Interviewer: This site on a bacterial acyloxyacyl hydrolase offers hydrophobic and aromatic side chains on strands, bordered by loops with polar groups. How does a two-helix minibinder cover the greasy surface while satisfying its edges?

The target sequence is MLRLRLWTAMAICFSYCLPAISQGEGTVPTRYGIGFNYGMVYDPGNEIDFVQGCGFALFDYDAVWPHRAPEPLRFKVETDLGVITEPRTRAILSVNVLALYYLDWFRTATLRPYAEAGIGLIYTDFQAQGQGLRINFNPQAGLGADIDLGRGGLWFAALRAHHVSNAGLDEDNRGINSVVFSIGKYLP

The starting binder is MKLSEKIKLIDKLMELIPEIALVHERMKERANSGDPDEEEMEEDFKEFVELVKKFAKIWTDAF

In silico complex, binder last:
């Protein structure tokens, strides 16, 4: 029962988020956004970069999980679609869930900093040397900020540590470590 | 490690996140009070550090 809750929540949230789900939450509204990711693989150090388009939904944490959570805590479900450009163009796709926590001690009129961490499933249409699987887990952690430009909209920028592994499900488990820069905009 | 065991670790992480956030919110509320008690703030900080250490251990074991 508990072991299926995460996957069930991911599937349910994914099914409702992508086609423009509009669902009101008590005091914390659900937000949707789109963005762009630029990833730089640094381990193995072989100059592999990737680019992705990103779509996400940001929920109140309490709306998704059966635990009481403070108001600044959010739950993000995101989908990333893109390509690895070297040595040949290859697909890199992922579906992720993340906890996102606003660091309101450092909030300004324009910036609302946050920390986020999460995991998902990532597909590449290649296997790096030492990878046993094309589908892997991609744990991530990072820092970012919402950027309130008033009439220019609500934007964000973030930097994440990004890891790809099968997490020991196969003995061939060469990890791939990247830094990912993200920029994007919340939808109205 | 089996997939079922890994899912259990992820569940523990998802439970632990709001606990860490709640302690942080309590620290913030106490720091912004007009007369914060230093012993209570130190106890809050110790609790926060313990929870973060637990999170880090589970994360490392899972990934």
């Amino acid at each position: 029962m508990l072991r299926l809750r995460l996957w069930t929540a991911m599937a349910i949230c994914f099914s409702y988020c992508l086609p423009a789900i509009s669902q009101g939450e008590g005091t914390v509204p659900t937000r949707y956004g789109i963005g762009f990711n630029y990833g730089m693989v640094y381990d193995p150090g072989n100059e592999i970069d990737f680019v992705q388009g990103c779509g996400f939904a940001l929920f109140d944490y309490d709306a998704v999980w059966p635990h009481r959570a403070p108001e600044p805590l959010r739950f993000k479900v995101e989908t990333d679609l893109g390509v690895i450009t070297e040595p040949r163009t290859r697909a890199i796709l992922s579906v992720n869930v993340l906890a996102l926590y606003y660091l309101d001690w450092f909030r300004t009129a324009t910036l609302r900093p946050y920390a986020e961490a999460g995991i998902g499933l990532i597909y590449t249409d290649f296997q790096a040397q030492g990878q046993g699987l094309r589908i892997n887990f991609n744990p991530q952690a990072g820092l970012g900020a919402d950027i309130d430009l008033g009439r220019g909209g609500l934007w964000f920028a973030a930097l994440r540590a990004h890891h790809v592994s099968n997490a020991g499900l196969d003995e061939d488990n060469r990890g791939i470590n990247s830094v990912v820069f993200s920029i994007g905009k919340y939808l109205p | 490690m089996k997939l079922s065991e890994k899912i259990k670790l992820i569940d523990k992480l998802m439970e632990l996140i709001p606990e860490i956030a709640l302690v942080h919110e309590r620290m913030k509320e106490r720091a912004n009070s007009g007369d914060p008690d230093e012993e209570e703030m130190e106890e809050d900080f110790k609790e926060f550090v313990e929870l973060v250490k637990k999170f880090a251990k589970i994360w490392t074991d899972a990934f």

Designer: Its first helix lies along the site, with help from the end of the second. Structures and binding changes alike are computed, not measured, and reflect how a model rates each variant's interface. Each variant is compared with the parent sequence, the best design so far.

Interviewer: What does L3Q/L22K do in the first helix?

Designer: It is expected to reduce affinity. Binder L3 grazes target F137 and L169, and L22 rests on target P70. The variant has no reliable pose, so its contacts are unknown. Polar replacements plausibly suit these nonpolar partners less well, but neither edit can be singled out.

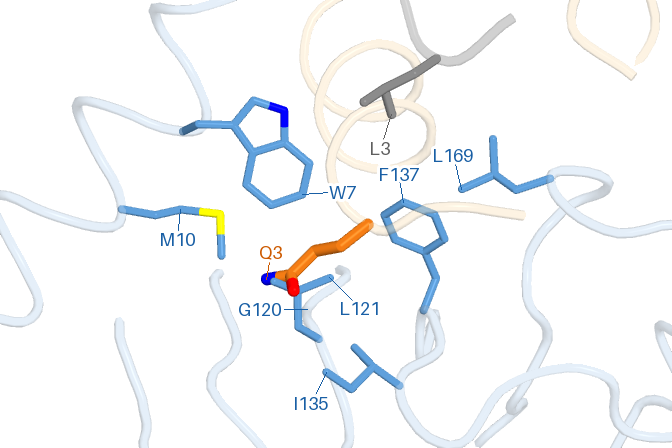
L3Q laid onto the parent's pose near target F137 and L169, with the old side chain gray, the new one orange and target residues blue. Here and below, any dashes link polar atoms that lie close in one sampled model; only those that persist from model to model count as bonds in the text.

Interviewer: And I7V, in the same helix?

Designer: Predicted affinity is about unchanged. I7 only brushes target L2 and R3, so trimming it probably costs little, though the valine's placement is uncertain.

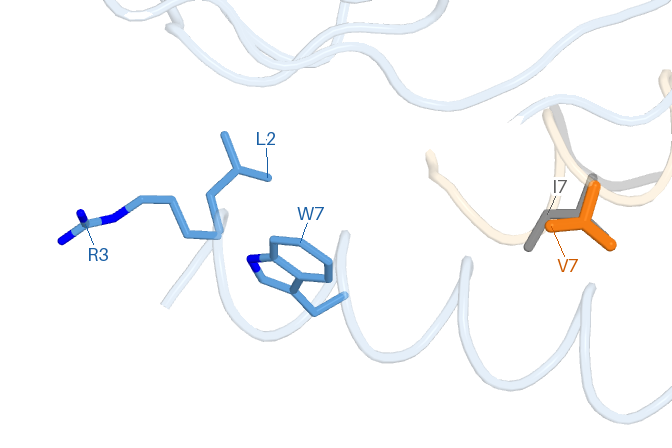
I7V near target L2, R3 and W7.

Interviewer: What about W59Y, in the second helix?

Designer: No real change in affinity is expected. W59 lies against target P139 and Q140. A smaller aromatic ring might serve equally well, but no dependable pose confirms that. The parent sequence keeps tryptophan.

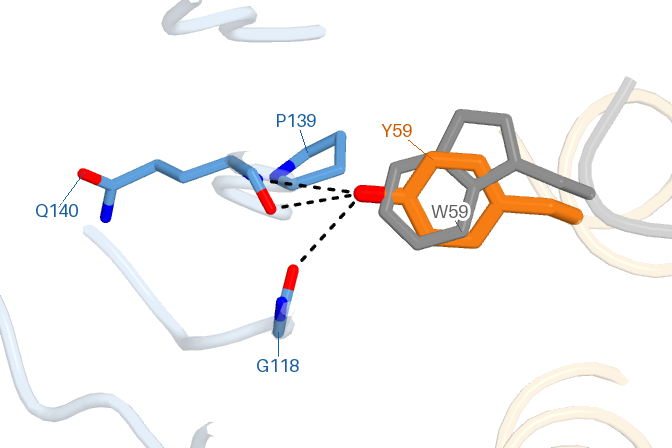
W59Y beside target G118, P139 and Q140.

Interviewer: Back in the first helix, how does K8Q fare?

Designer: It is expected to enhance affinity and joins the parent sequence. Neither residue touches the target steadily, so local contacts don't explain this. Elsewhere, binder K6 and I10 gain contact with target F137, and D11 with target W65, while P18 leaves target H67. Removing the charge may subtly reseat the helix.

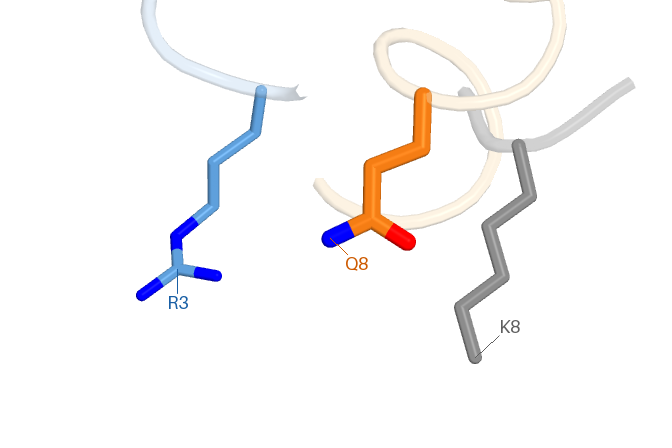
K8Q near target R3.

Interviewer: What about K2A, just before that helix?

Designer: The prediction is reduced affinity. K2 makes only glancing contact with target L169, and the variant can't be placed reliably, so the contacts offer little explanation.

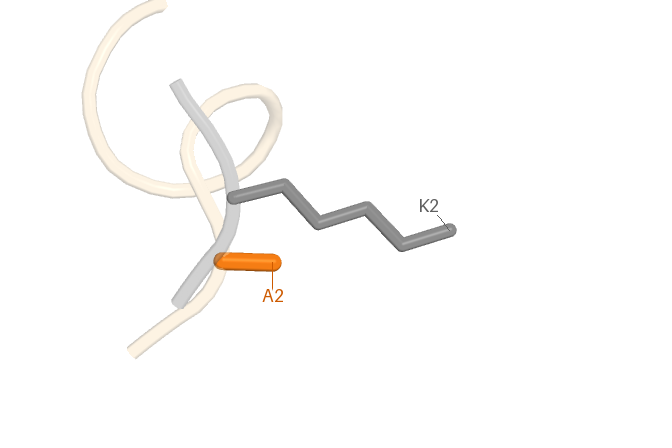
K2A, with no target residue close enough to be drawn.

Interviewer: Does K6R make a difference?

Designer: It is expected to reduce affinity sharply. Binder K6 lies against target F137 and A167 and hydrogen-bonds to the A167 backbone. Arginine keeps the charge, but its broad, flat tip may not fit there. The model finds no convincing pose.

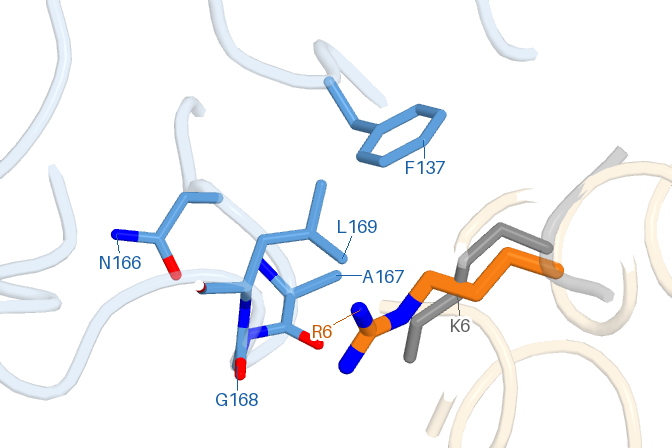
K6R laid onto the parent's pose near target F137, A167 and G168.

Interviewer: And L3V/M14K?

Designer: A large drop in affinity is predicted. In this parent, L3 contacts target F137, while M14 nestles against target W65 and V97, its backbone hydrogen-bonded to target Y61. A charge in that hydrophobic setting could be costly, but the pose is unresolved, and the shorter valine may contribute.

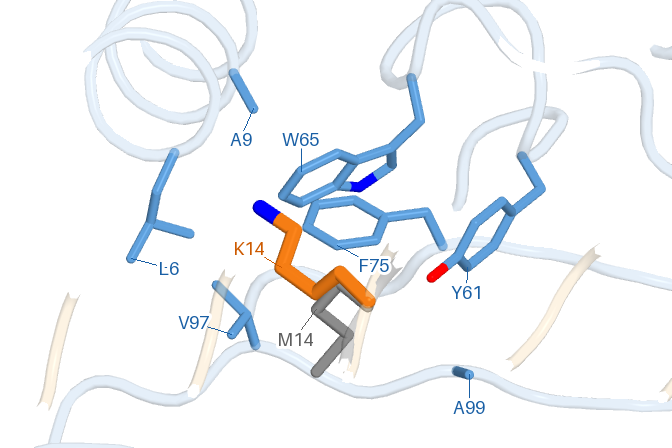
M14K laid onto the parent's pose among target Y61, W65, F75 and V97.

Interviewer: What happens with F63L, at the binder's tail?

Designer: Affinity is expected to fall. F63 spans target I119, F137 and P139. Leucine is hydrophobic too, so the ring's size or flat face probably matters, although the new arrangement is uncertain.

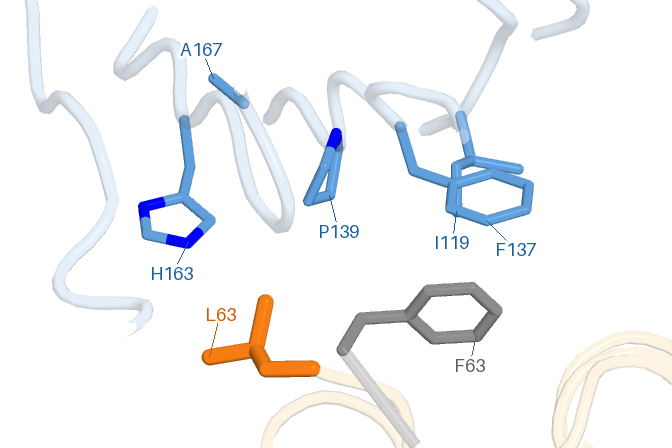
F63L beside target I119, F137 and P139.

Interviewer: How about E25Q, further along the first helix?

Designer: That edit is expected to reduce affinity. E25 lies over target P70 and P72 and hydrogen-bonds to target Y101. Glutamine is similar in shape but a weaker acceptor for a tyrosine hydroxyl. That is an inference, as the variant has no trustworthy pose.

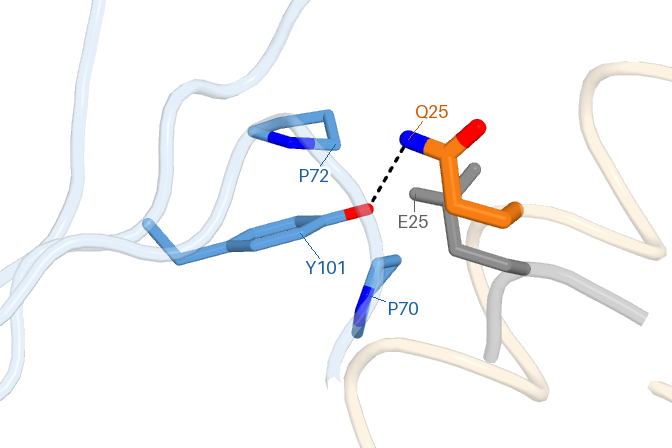
E25Q beside target P70, P72 and Y101.

Interviewer: And K6L?

Designer: Predicted affinity drops steeply, and the pose is doubtful. Leucine could offer target F137 a hydrophobic surface, but no side-chain hydrogen bond for A167. Taken with arginine, this suggests that the spot suits lysine's slender chain and compact charged tip.

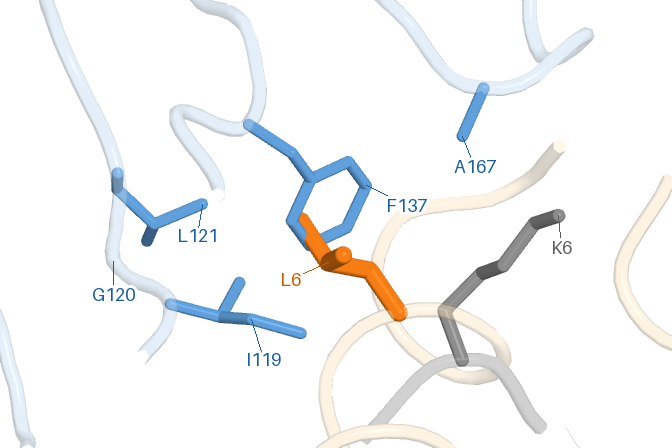
K6L laid onto the parent's pose near target I119, F137 and A167.

Interviewer: What does M14V do?

Designer: It is expected to reduce affinity. No firm pose emerges, but short, branched valine probably can't reach target W65 and V97 as methionine does. It also favors helices less.

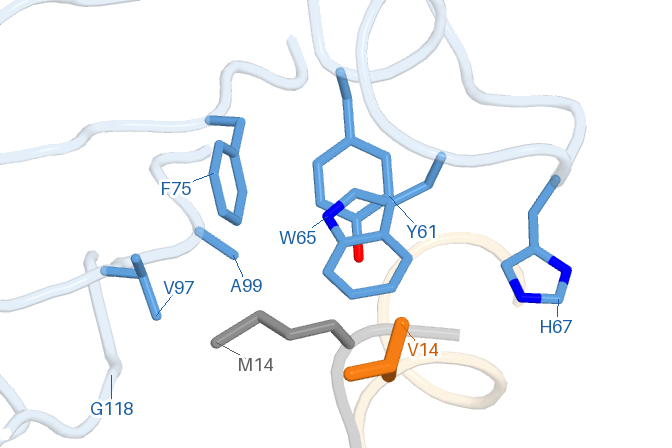
M14V among target Y61, W65, F75 and V97.

Interviewer: And L13A/F63Q together?

Designer: The model predicts much weaker binding, without a credible pose. Binder L13 just skims target I119, whereas F63 covers I119, F137 and P139. Losing the ring fits the F63L result, though the alanine's share can't be separated.

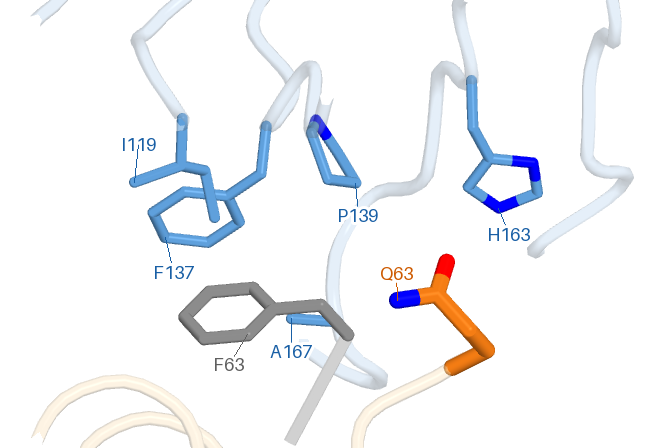
F63Q beside target I119, F137 and P139.

Interviewer: What about M14F?

Designer: This is expected to enhance affinity, and it is carried forward. F14 keeps the backbone hydrogen bond to target Y61 and the contacts with W65 and V97, and adds packing against Y61, F75 and L98. The ring appears to fill this hydrophobic hollow better. Binder I10 loses target F137, W59 loses target G118, and K6 loses its hydrogen bond to target A167, so that bond alone may not explain the preference for lysine.

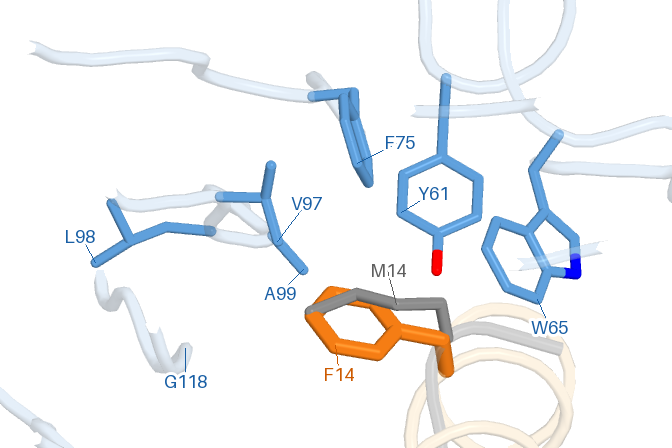
M14F among target Y61, W65, F75, V97 and L98.

Interviewer: How does D11V fare, a helical turn earlier?

Designer: Affinity is expected to hold steady. Aspartate and valine both rest on target W65, while binder W59 slips off target Q140. Extra hydrophobicity brings no evident benefit, and D11 stays.

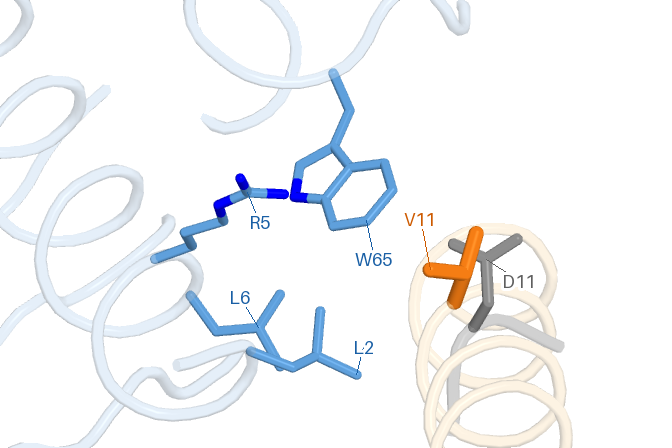
D11V near target R5, L6 and W65.

Interviewer: And E19D, in the same helix?

Designer: Enhanced affinity is predicted, so it enters the parent sequence. E19 has no lasting partner, but D19 hydrogen-bonds to target H67, and binder E15 gains a hydrogen bond to target W65. The shorter, less flexible side chain may hold its carboxylate closer to the histidine.

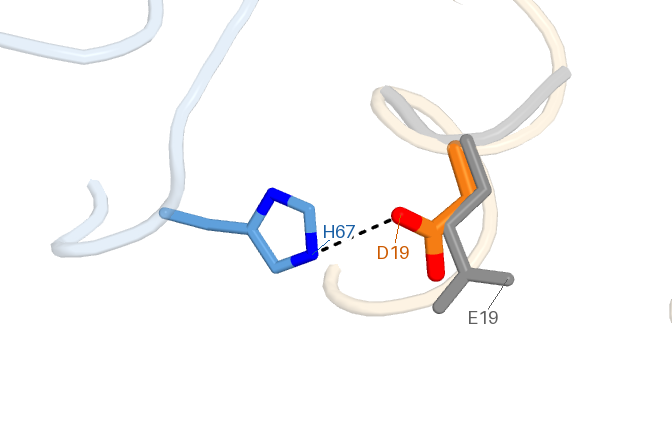
E19D beside target H67.

Interviewer: What about F14Y/E15D?

Designer: The pair is expected to enhance affinity, and both edits are kept. Y14 retains target W65, V97 and the backbone bond to Y61. It gives up packing on Y61, F75 and L98, but reaches I119 and hydrogen-bonds to the backbone of V97 and I119. D15 keeps its hydrogen bonds to target W65 and H67 and now leans on H67, but lacks E15's salt bridge to target R5. Binder F63 also gains contact with target F137. The tyrosine hydroxyl may anchor the ring, though neither edit is isolated.

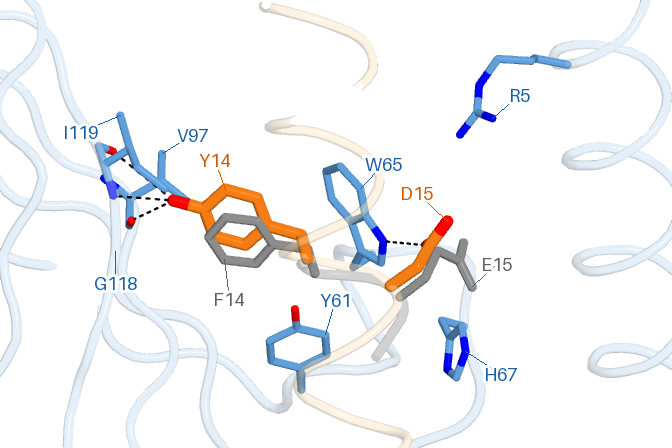
F14Y/E15D among target R5, W65, H67, V97 and I119.

Interviewer: And D11V in this parent sequence?

Designer: Predicted affinity is again essentially the same. D11 now forms a salt bridge with target R5 besides touching W65. Valine keeps only the W65 contact, which suggests the bridge adds little net benefit. The edit isn't adopted.

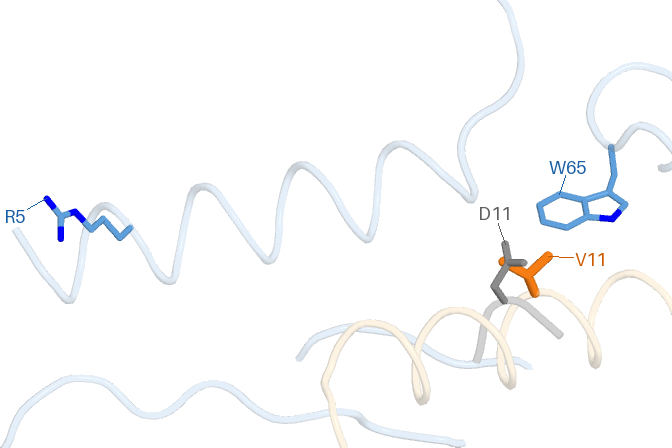
D11V beside target R5 and W65.

Interviewer: Which design comes out best overall?

Designer: The one carrying K8Q/M14Y/E15D/E19D. It is expected to bind far more strongly than the start, and its modelled interface is confident.

Its sequence is MKLSEKIQLIDKLYDLIPDIALVHERMKERANSGDPDEEEMEEDFKEFVELVKKFAKIWTDAF

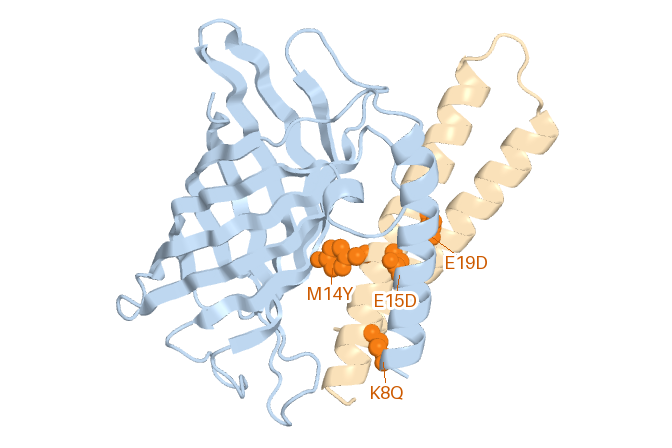
The final complex, with the target pale blue, the binder pale orange and side chains that differ from the start as orange spheres.

Interviewer: So what does this target want from a binder?

Designer: The predictions favor an aromatic ring at binder position 14, by target W65 and V97, with tyrosine also able to bond to the strand backbone. They favor short acidic side chains facing the target's W65 and H67 loop, at 19 and, alongside that tyrosine, at 15. They prefer lysine at 6, glutamate at 25 for target Y101, and phenylalanine at 63 over target I119, F137 and P139. Binder I17, P18, A21 and L22 supply further nonpolar contact, though none is varied alone.

Away from the main contacts, glutamine is preferred to lysine at 8, and lysine to alanine at 2. Positions 7, 11 and 59 tolerate the replacements tried. The predictions argue against arginine or leucine at 6, neutralizing 25, losing the ring at 63, and a small or, less certainly, positively charged side chain at 14.